Reshaping a nanobody against an acyl carrier protein

The surface covered by this nanobody was a largely helical patch on an acyl carrier protein from Eubacteriales, where acidic side chains lay beside exposed hydrophobic ones.

Target sequence: MLEEKIKTILCEMQNINPKDITLKTNLIRDIEMSSIEVMNLCGIIEENFDVEILDEDIITIQTVEDIVSYVKGKMENIV

Starting nanobody: QVQLVESGGGLVQAGGSLRLSCAASGFRRIPFVQYWYRQAPGKEREWVAAISRSGSITEYADSVKGRFTISRDNAKNTVYLQMNSLKPEDTAVYYCYVELRDEYWGQGTQVTVSA

Structure prediction before any mutation:
Amino acid sequence: MLEEKIKTILCEMQNINPKDITLKTNLIRDIEMSSIEVMNLCGIIEENFDVEILDEDIITIQTVEDIVSYVKGKMENIV
Amino acid sequence: QVQLVESGGGLVQAGGSLRLSCAASGFRRIPFVQYWYRQAPGKEREWVAAISRSGSITEYADSVKGRFTISRDNAKNTVYLQMNSLKPEDTAVYYCYVELRDEYWGQGTQVTVSA
């Protein structure tokens, strides 16, 4: 569910076919996203999942899996 | 009820400085990225600068690098654009901008740089 939603957002934002990405797909190296595009993706994710992404954590987000794990951790730590 | 309100525009001589402000309200949280765009008479709106929520990530269009500085004060939910060494070609309406599910634009503030 979360993985599928994040893939959908990314694919619609970047106009790519969902079958062409995996959890291991790198945002910058494989999709060729710019720094601004990665920041914009983070903002869309915050709005869709009502989580806060820390600026210092962006450097740790390189693959689709990294986004999914990060967001999942934020959702599980809402206490 | 989202609002972006620019201020600080005006008339200034070439080589001068201005500081623009963009006050944001009505968002559920401080937007992760805020932008400045500008639109000169007869031209398309163009990107000028971007800043992350913490201010740690900033980016500038080549035409303004070294002259403009974007910053923010999160206690006031306000983003600033410090414009130095202004040139006549910087004359434009300056807009702040946030993109989430929808596009949010301010009303714009006029900057006029006389020779």

All structures and binding outcomes here were computed, and none was measured in the lab. Numbering runs sequentially along each chain, not by an antibody scheme. Each round made substitutions in the baseline, the best nanobody so far, and was compared with it.

Round 1 tried Arg53→His + Leu100→Asp, and the predicted hold on the target was looser than the baseline's. In CDR2, Arg53 had formed a salt bridge with target Glu46, while Leu100 in CDR3 had rested against target Glu47. The variant had no reliable pose, but losing a positive charge and adding a negative one plausibly suited these glutamates poorly.

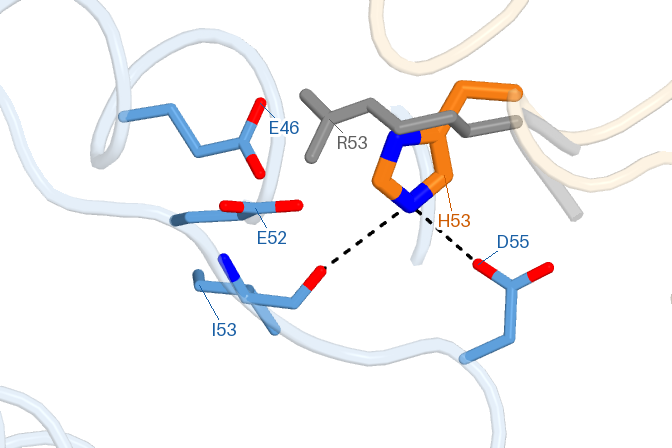
Arg53→His near target Glu46 and Asp55, with the old side chain gray, the new one orange and target residues blue. In every panel, a dashed line is a polar contact in that particular model; only those that persist from model to model count as bonds in the text.

In round 2, Tyr35→Arg + Arg53→Tyr presumably made a far inferior binder. CDR1's Tyr35 had lain against target Ile36, a hydrophobic partner ill suited to arginine, and tyrosine at 53 could not form a salt bridge. With no dependable pose, either change could have been responsible.

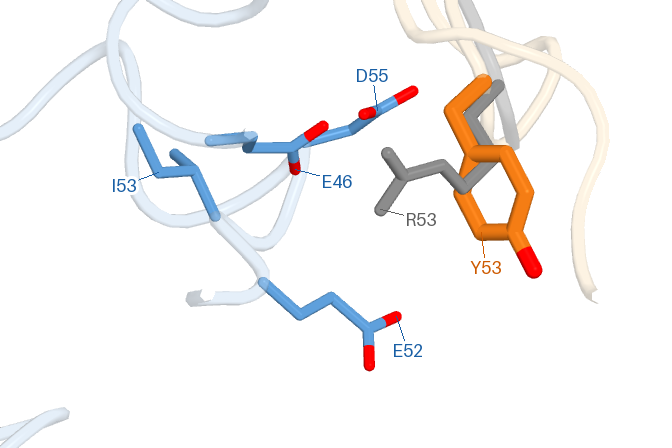
Arg53→Tyr, overlaid on the earlier pose, near target Glu46 and Asp55.

Round 3 brought Tyr35→Ile + Ser52→Gln, and the computed verdict was an equivalent binder. Ile35 only grazed target Ile36 and Asn40, and Gln52 traded serine's hydrogen bond to target Asp55 for packing on target Met39. New hydrogen bonds, from binder Ser56 to target Asp55 and binder Glu59 to target Ser35, may have offset the losses. The baseline stayed.

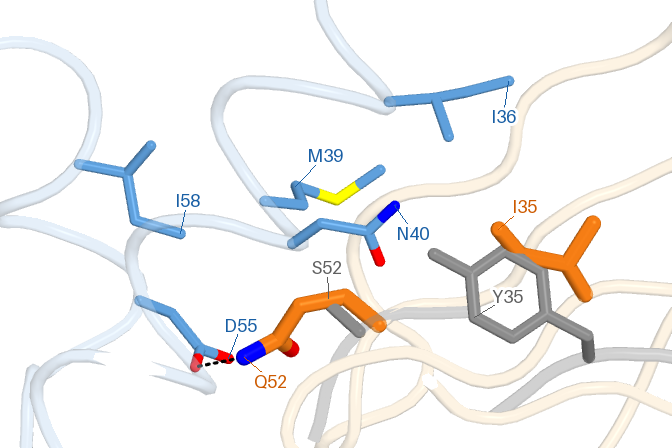
Ser52→Gln + Tyr35→Ile near target Ile36, Met39, Asn40 and Asp55.

Round 4 combined Phe32→Arg + Glu99→Asn + Glu103→Arg, which computationally bound more favorably and became the baseline. Phe32 in CDR1 had covered target Met39, Cys42, Gly43, Glu46, Asp55 and Ile58. Arginine still lay over Gly43, but formed salt bridges with both acids and a hydrogen bond to the backbone of target Ile53, while binder Arg53 lost its bridge.

In CDR3, Asn99 made a backbone hydrogen bond with target Asn40, which glutamate had only brushed, and Arg103 newly reached the backbone of target Glu12. Binder Tyr35 and Glu59 gained hydrogen bonds to target Asn40 and Ser34, respectively. All three substitutions made the nanobody more positive, which probably suited the acidic surface, though none could be credited alone.

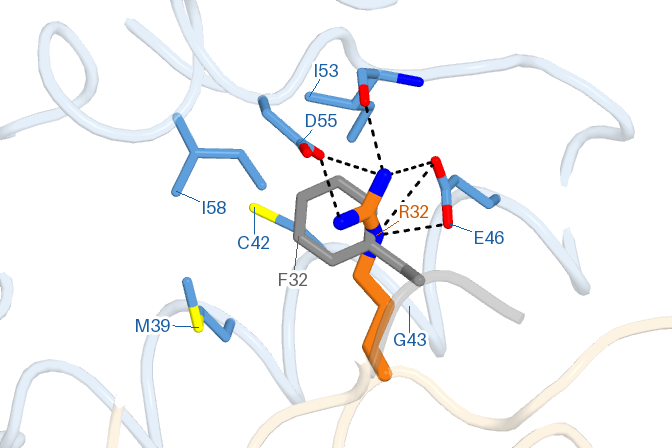
Phe32→Arg among target Gly43, Glu46, Ile53 and Asp55.

With Ile51→Leu + Glu59→Trp in round 5, predicted binding strength fell below the baseline's. Position 51 lost its faint touch on target Ile36. Trp59 hydrogen-bonded to target Ser35 instead of Ser34 and covered target Ile36 and Met39, but binder Ile57 lost both of those partners. The bulky ring may have merely displaced existing packing.

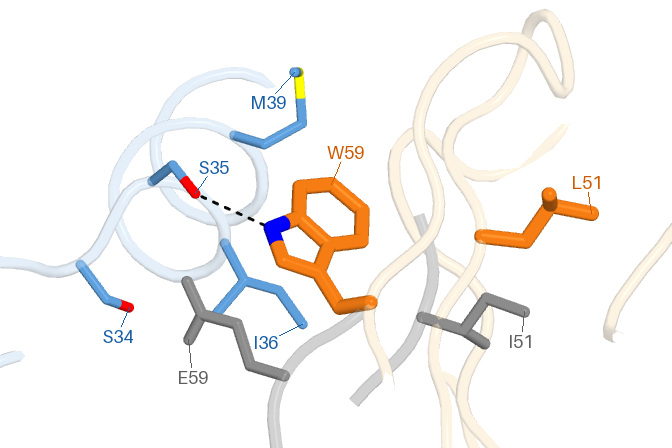
Glu59→Trp + Ile51→Leu near target Ser34, Ser35, Ile36 and Met39.

Round 6 tested Arg29→His + Asn99→Asp, and the modelled hold was far looser. CDR1's Arg29 had bridged target Glu46 and Glu47, a job for which the shorter, mostly neutral histidine is poorly equipped. Asp99 also restored a negative charge near target Asn40. No credible pose emerged to test either explanation.

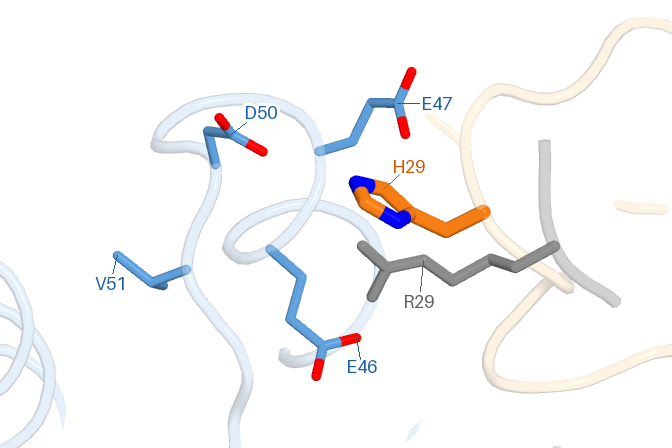
Arg29→His near target Glu46, Glu47 and Asp50.

In round 7, Ala50→Lys + Ile51→Thr presumably left the binder far inferior to the baseline. Ala50 in CDR2 had sat against target Ile36, which Ile51 scarcely reached. A long, charged lysine may not have fitted that hydrophobic spot, although the variant's pose was too uncertain to tell.

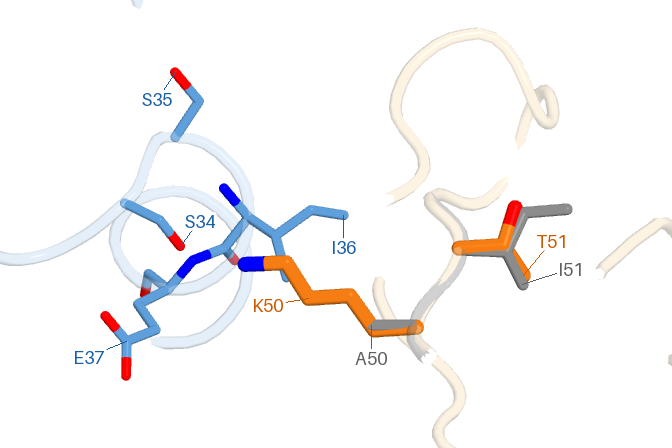
Ala50→Lys + Ile51→Thr, overlaid on the earlier pose, near target Ile36 and Glu37.

For round 8, Arg32→Gln + Val33→Tyr + Arg101→Lys, the predicted verdict was a severely impaired binder. Glutamine could not replace Arg32's salt bridges, tyrosine added bulk where Val33 had nestled against target Ile36, Met39 and Asn40, and lysine replaced an arginine bonded to the backbone of target Glu47. Without a trustworthy pose, their effects could not be traced.

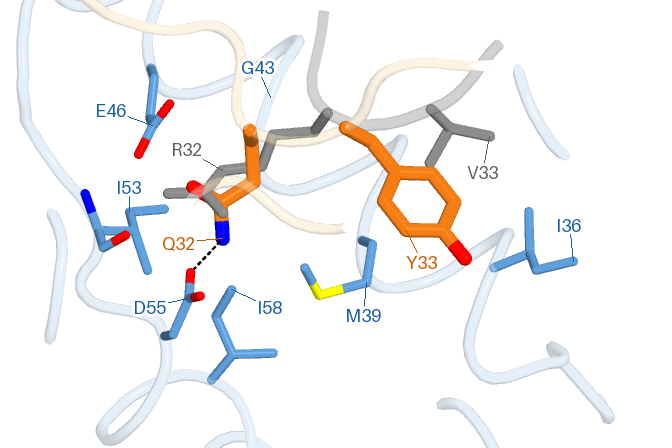
Arg32→Gln + Val33→Tyr near target Ile36, Met39, Glu46 and Asp55.

Round 9's Tyr35→Leu + Ile57→Val computationally bound less favorably than the baseline. In CDR2, Val57 kept isoleucine's contacts with target Ile36 and Met39. Leu35, lacking tyrosine's reach and hydroxyl, lost both packing and a hydrogen bond with target Asn40, and binder Asn99 lost its bond there too. That loosening around target Asn40 was the likelier cause.

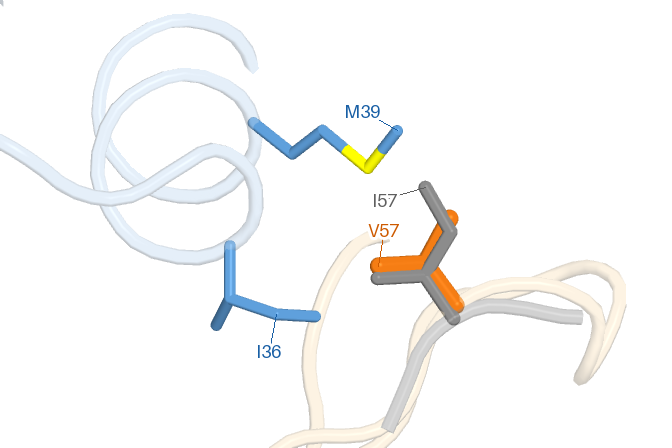
Ile57→Val beside target Ile36 and Met39.

With Arg29→Lys + Arg32→Asn + Asn99→Gln in round 10, predicted binding strength was lower. Lys29 touched target Glu46 but formed no salt bridge. Asn32 hydrogen-bonded to the backbone of target Met39 in place of arginine's bridges, and Gln99 still bonded to target Asn40. Binder Arg53 regained target Glu46, apparently too little compensation, especially as binder Tyr35 and Arg101 lost their hydrogen bonds.

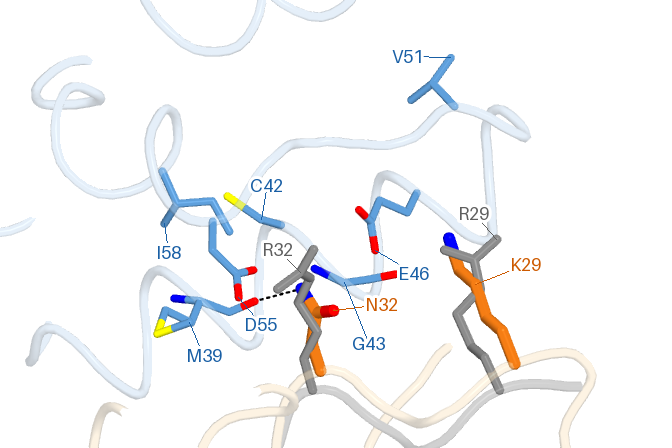
Arg32→Asn + Arg29→Lys near target Met39, Glu46 and Asp55.

Round 11 tried Ile30→Arg + Ile57→Leu, whose predicted hold was firmer, making it the baseline. Position 30 in CDR1 had no lasting target contact before or after, and Leu57 kept target Met39 while losing target Ile36. The contacts did not explain the gain, though extra positive charge may have helped at a distance.

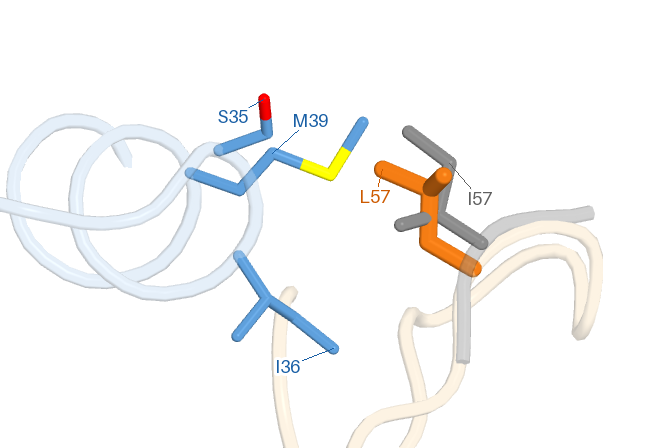
Ile57→Leu near target Ile36 and Met39.

In round 12, Arg32→Glu + Ile51→Met + Glu59→Ile presumably made a far inferior binder. Glu32 put a negative charge where arginine had paired with target Glu46 and Asp55, so repulsion was a reasonable suspect. Isoleucine at 59 also could not keep the side-chain hydrogen bonding of glutamate near target Ser34, while position 51 had hardly met the target. No pose could be assigned with confidence.

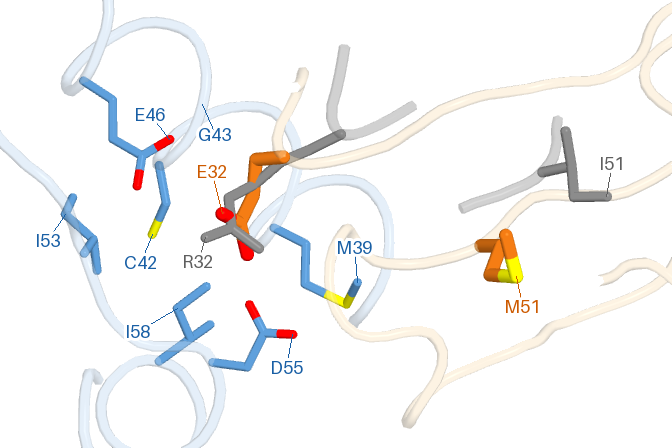
Arg32→Glu + Ile51→Met with target Met39, Glu46 and Asp55.

Round 13 brought Leu57→Val + Leu100→His, and the computed verdict was an improved binder, which became the baseline. Val57 touched target Ile36 as well as Met39, and His100 lay against target Glu47 as leucine had, perhaps making a more compatible polar neighbor. Binder Arg29 and Arg32 added packing on target Glu47 and Ile58, respectively. Which substitution mattered more was unresolved.

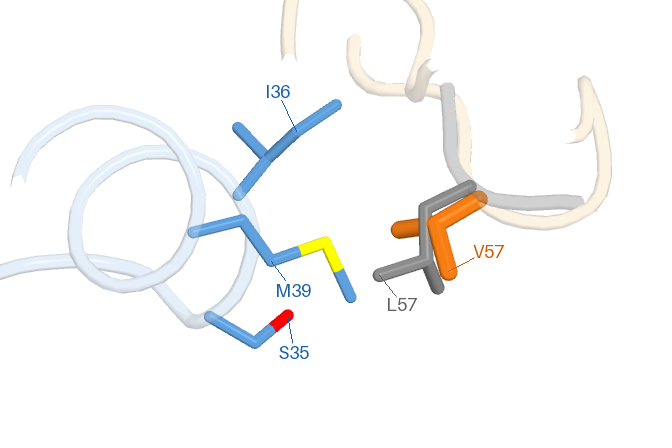
Leu57→Val beside target Ile36 and Met39.

Round 14's Arg32→Thr + Val57→Phe computationally bound far less favorably. Thr32 kept target Gly43 and bonded to the backbone of target Met39, but both salt bridges vanished. Phe57 shifted from target Ile36 to target Ile59 while retaining Met39. Binder Arg53 took over both acids without rescuing the variant, suggesting that Arg32's packing and backbone bond mattered alongside its charge.

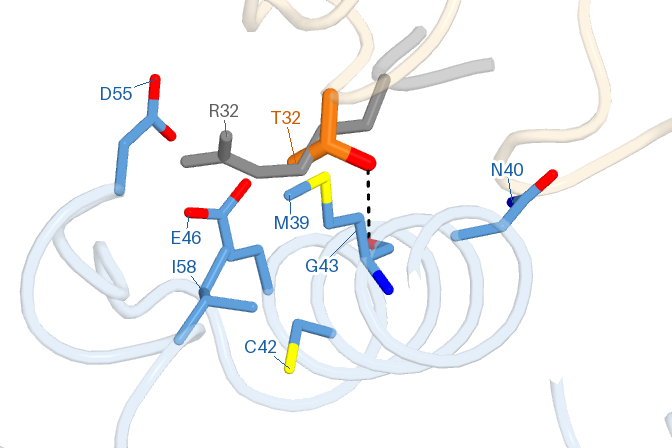
Arg32→Thr among target Met39, Gly43, Glu46 and Asp55.

With Val33→Ala + Asp102→Leu in round 15, predicted binding strength rose, and the pair joined the baseline. Ala33 kept only target Asn40 of valine's partners, while binder Glu59 gained a hydrogen bond to the backbone of target Ile36. Position 102 in CDR3 made no consistent contact either way. A smaller residue may have allowed closer seating, or removing an acid may have eased repulsion.

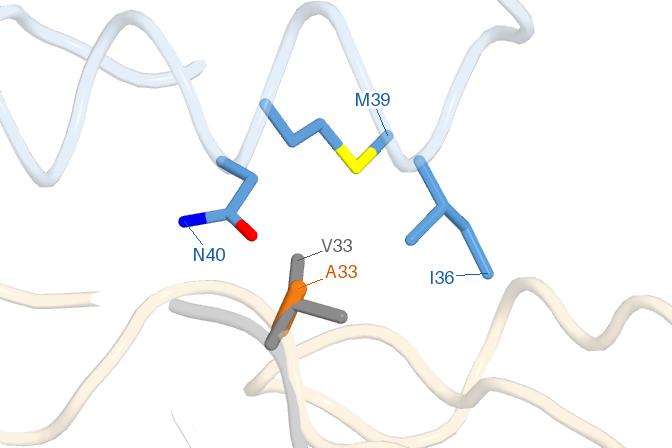
Val33→Ala near target Ile36, Met39 and Asn40.

Round 16 tested Tyr35→Lys + Ile51→Val, and the modelled hold was far looser. Lys35 gave up tyrosine's hydrogen bond and packing with target Asn40 and only skimmed target Glu37, while position 51 remained marginal at target Ile36. Added positive charge seemingly could not replace a well-placed contact.

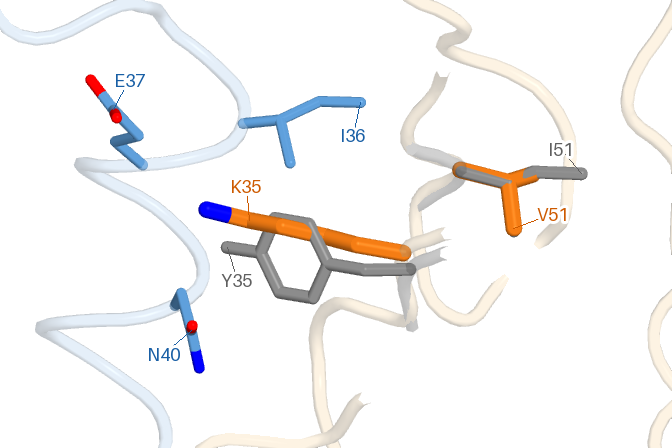
Tyr35→Lys + Ile51→Val near target Ile36, Glu37 and Asn40.

In round 17, Val57→Leu + Arg101→Asn presumably left binding on par with the baseline, which was retained. Leu57 reached target Met39 in addition to Ile36, by then valine's only partner. Asn101 stayed against target Glu47 but lost arginine's hydrogen bond to its backbone. The changes may have cancelled, or both may have mattered little.

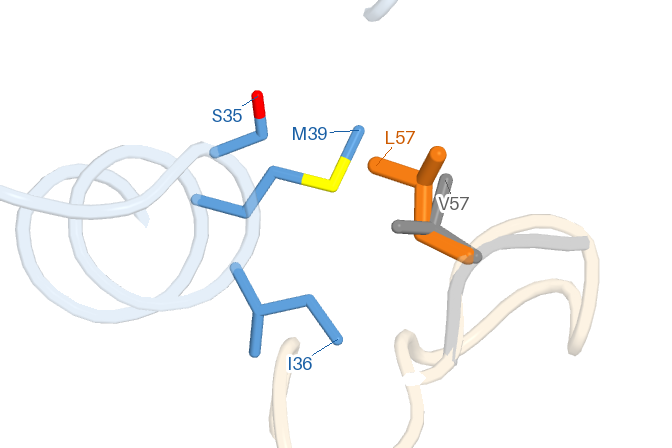
Val57→Leu beside target Ile36 and Met39.

For round 18, Tyr35→Ile + Ser52→Asp + Arg101→Asp, the predicted verdict was a severely impaired binder. Ile35 lost target Asn40, Asp52 pressed on target Met39 where serine had made only glancing contact, and Asp101 lay against target Glu47 without the backbone bond. Ile35 had been tolerated in round 3, before tyrosine bonded to target Asn40, so both that lost bond and the new acids were plausible causes.

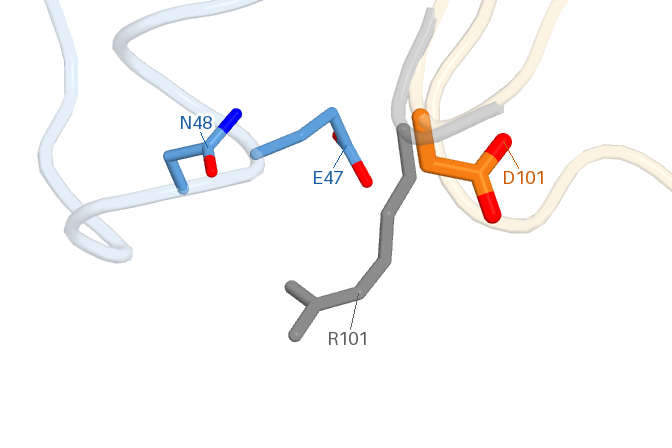
Arg101→Asp beside target Glu47 and Asn48.

The best design overall came from round 15 and was predicted to bind far better than the starting nanobody, with a confidently modelled interface. It carried Ile30→Arg + Phe32→Arg + Val33→Ala + Ile57→Val + Glu99→Asn + Leu100→His + Asp102→Leu + Glu103→Arg.

Final nanobody: QVQLVESGGGLVQAGGSLRLSCAASGFRRRPRAQYWYRQAPGKEREWVAAISRSGSVTEYADSVKGRFTISRDNAKNTVYLQMNSLKPEDTAVYYCYVNHRLRYWGQGTQVTVSA

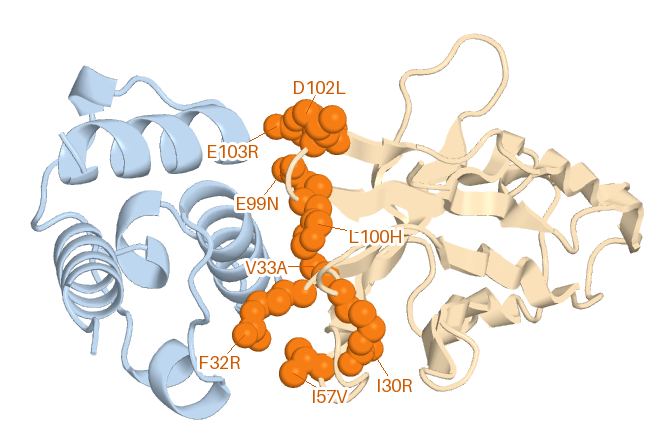
The final complex, with the target pale blue, the nanobody pale orange and side chains differing from the start as orange spheres.

Against this target, the predictions favored long, positive side chains aimed at the acidic patch. Binder Arg32 bridged target Glu46 and Asp55 while lying across target Met39, Cys42, Gly43 and Ile58, and binder Arg29 paired with target Glu47 and Asp50. Every variant replacing either arginine fared worse, although always alongside other changes. In CDR3, His100 and Arg101 met target Glu47, with asparagine apparently tolerable at 101, and Arg103 reached the backbone of target Glu12.

Around target Asn40, the predictions favored hydrogen bonds from binder Tyr35 and Asn99, with a small residue at 33. Target Ile36 suited modest hydrophobic side chains, alanine at binder position 50 and valine or leucine at 57, with binder Glu59 bonding to target Ser34 nearby. They disfavored variants that added acids facing the target, put bulky side chains at binder positions 33, 50, 57 or 59, or traded Tyr35 for a positive charge.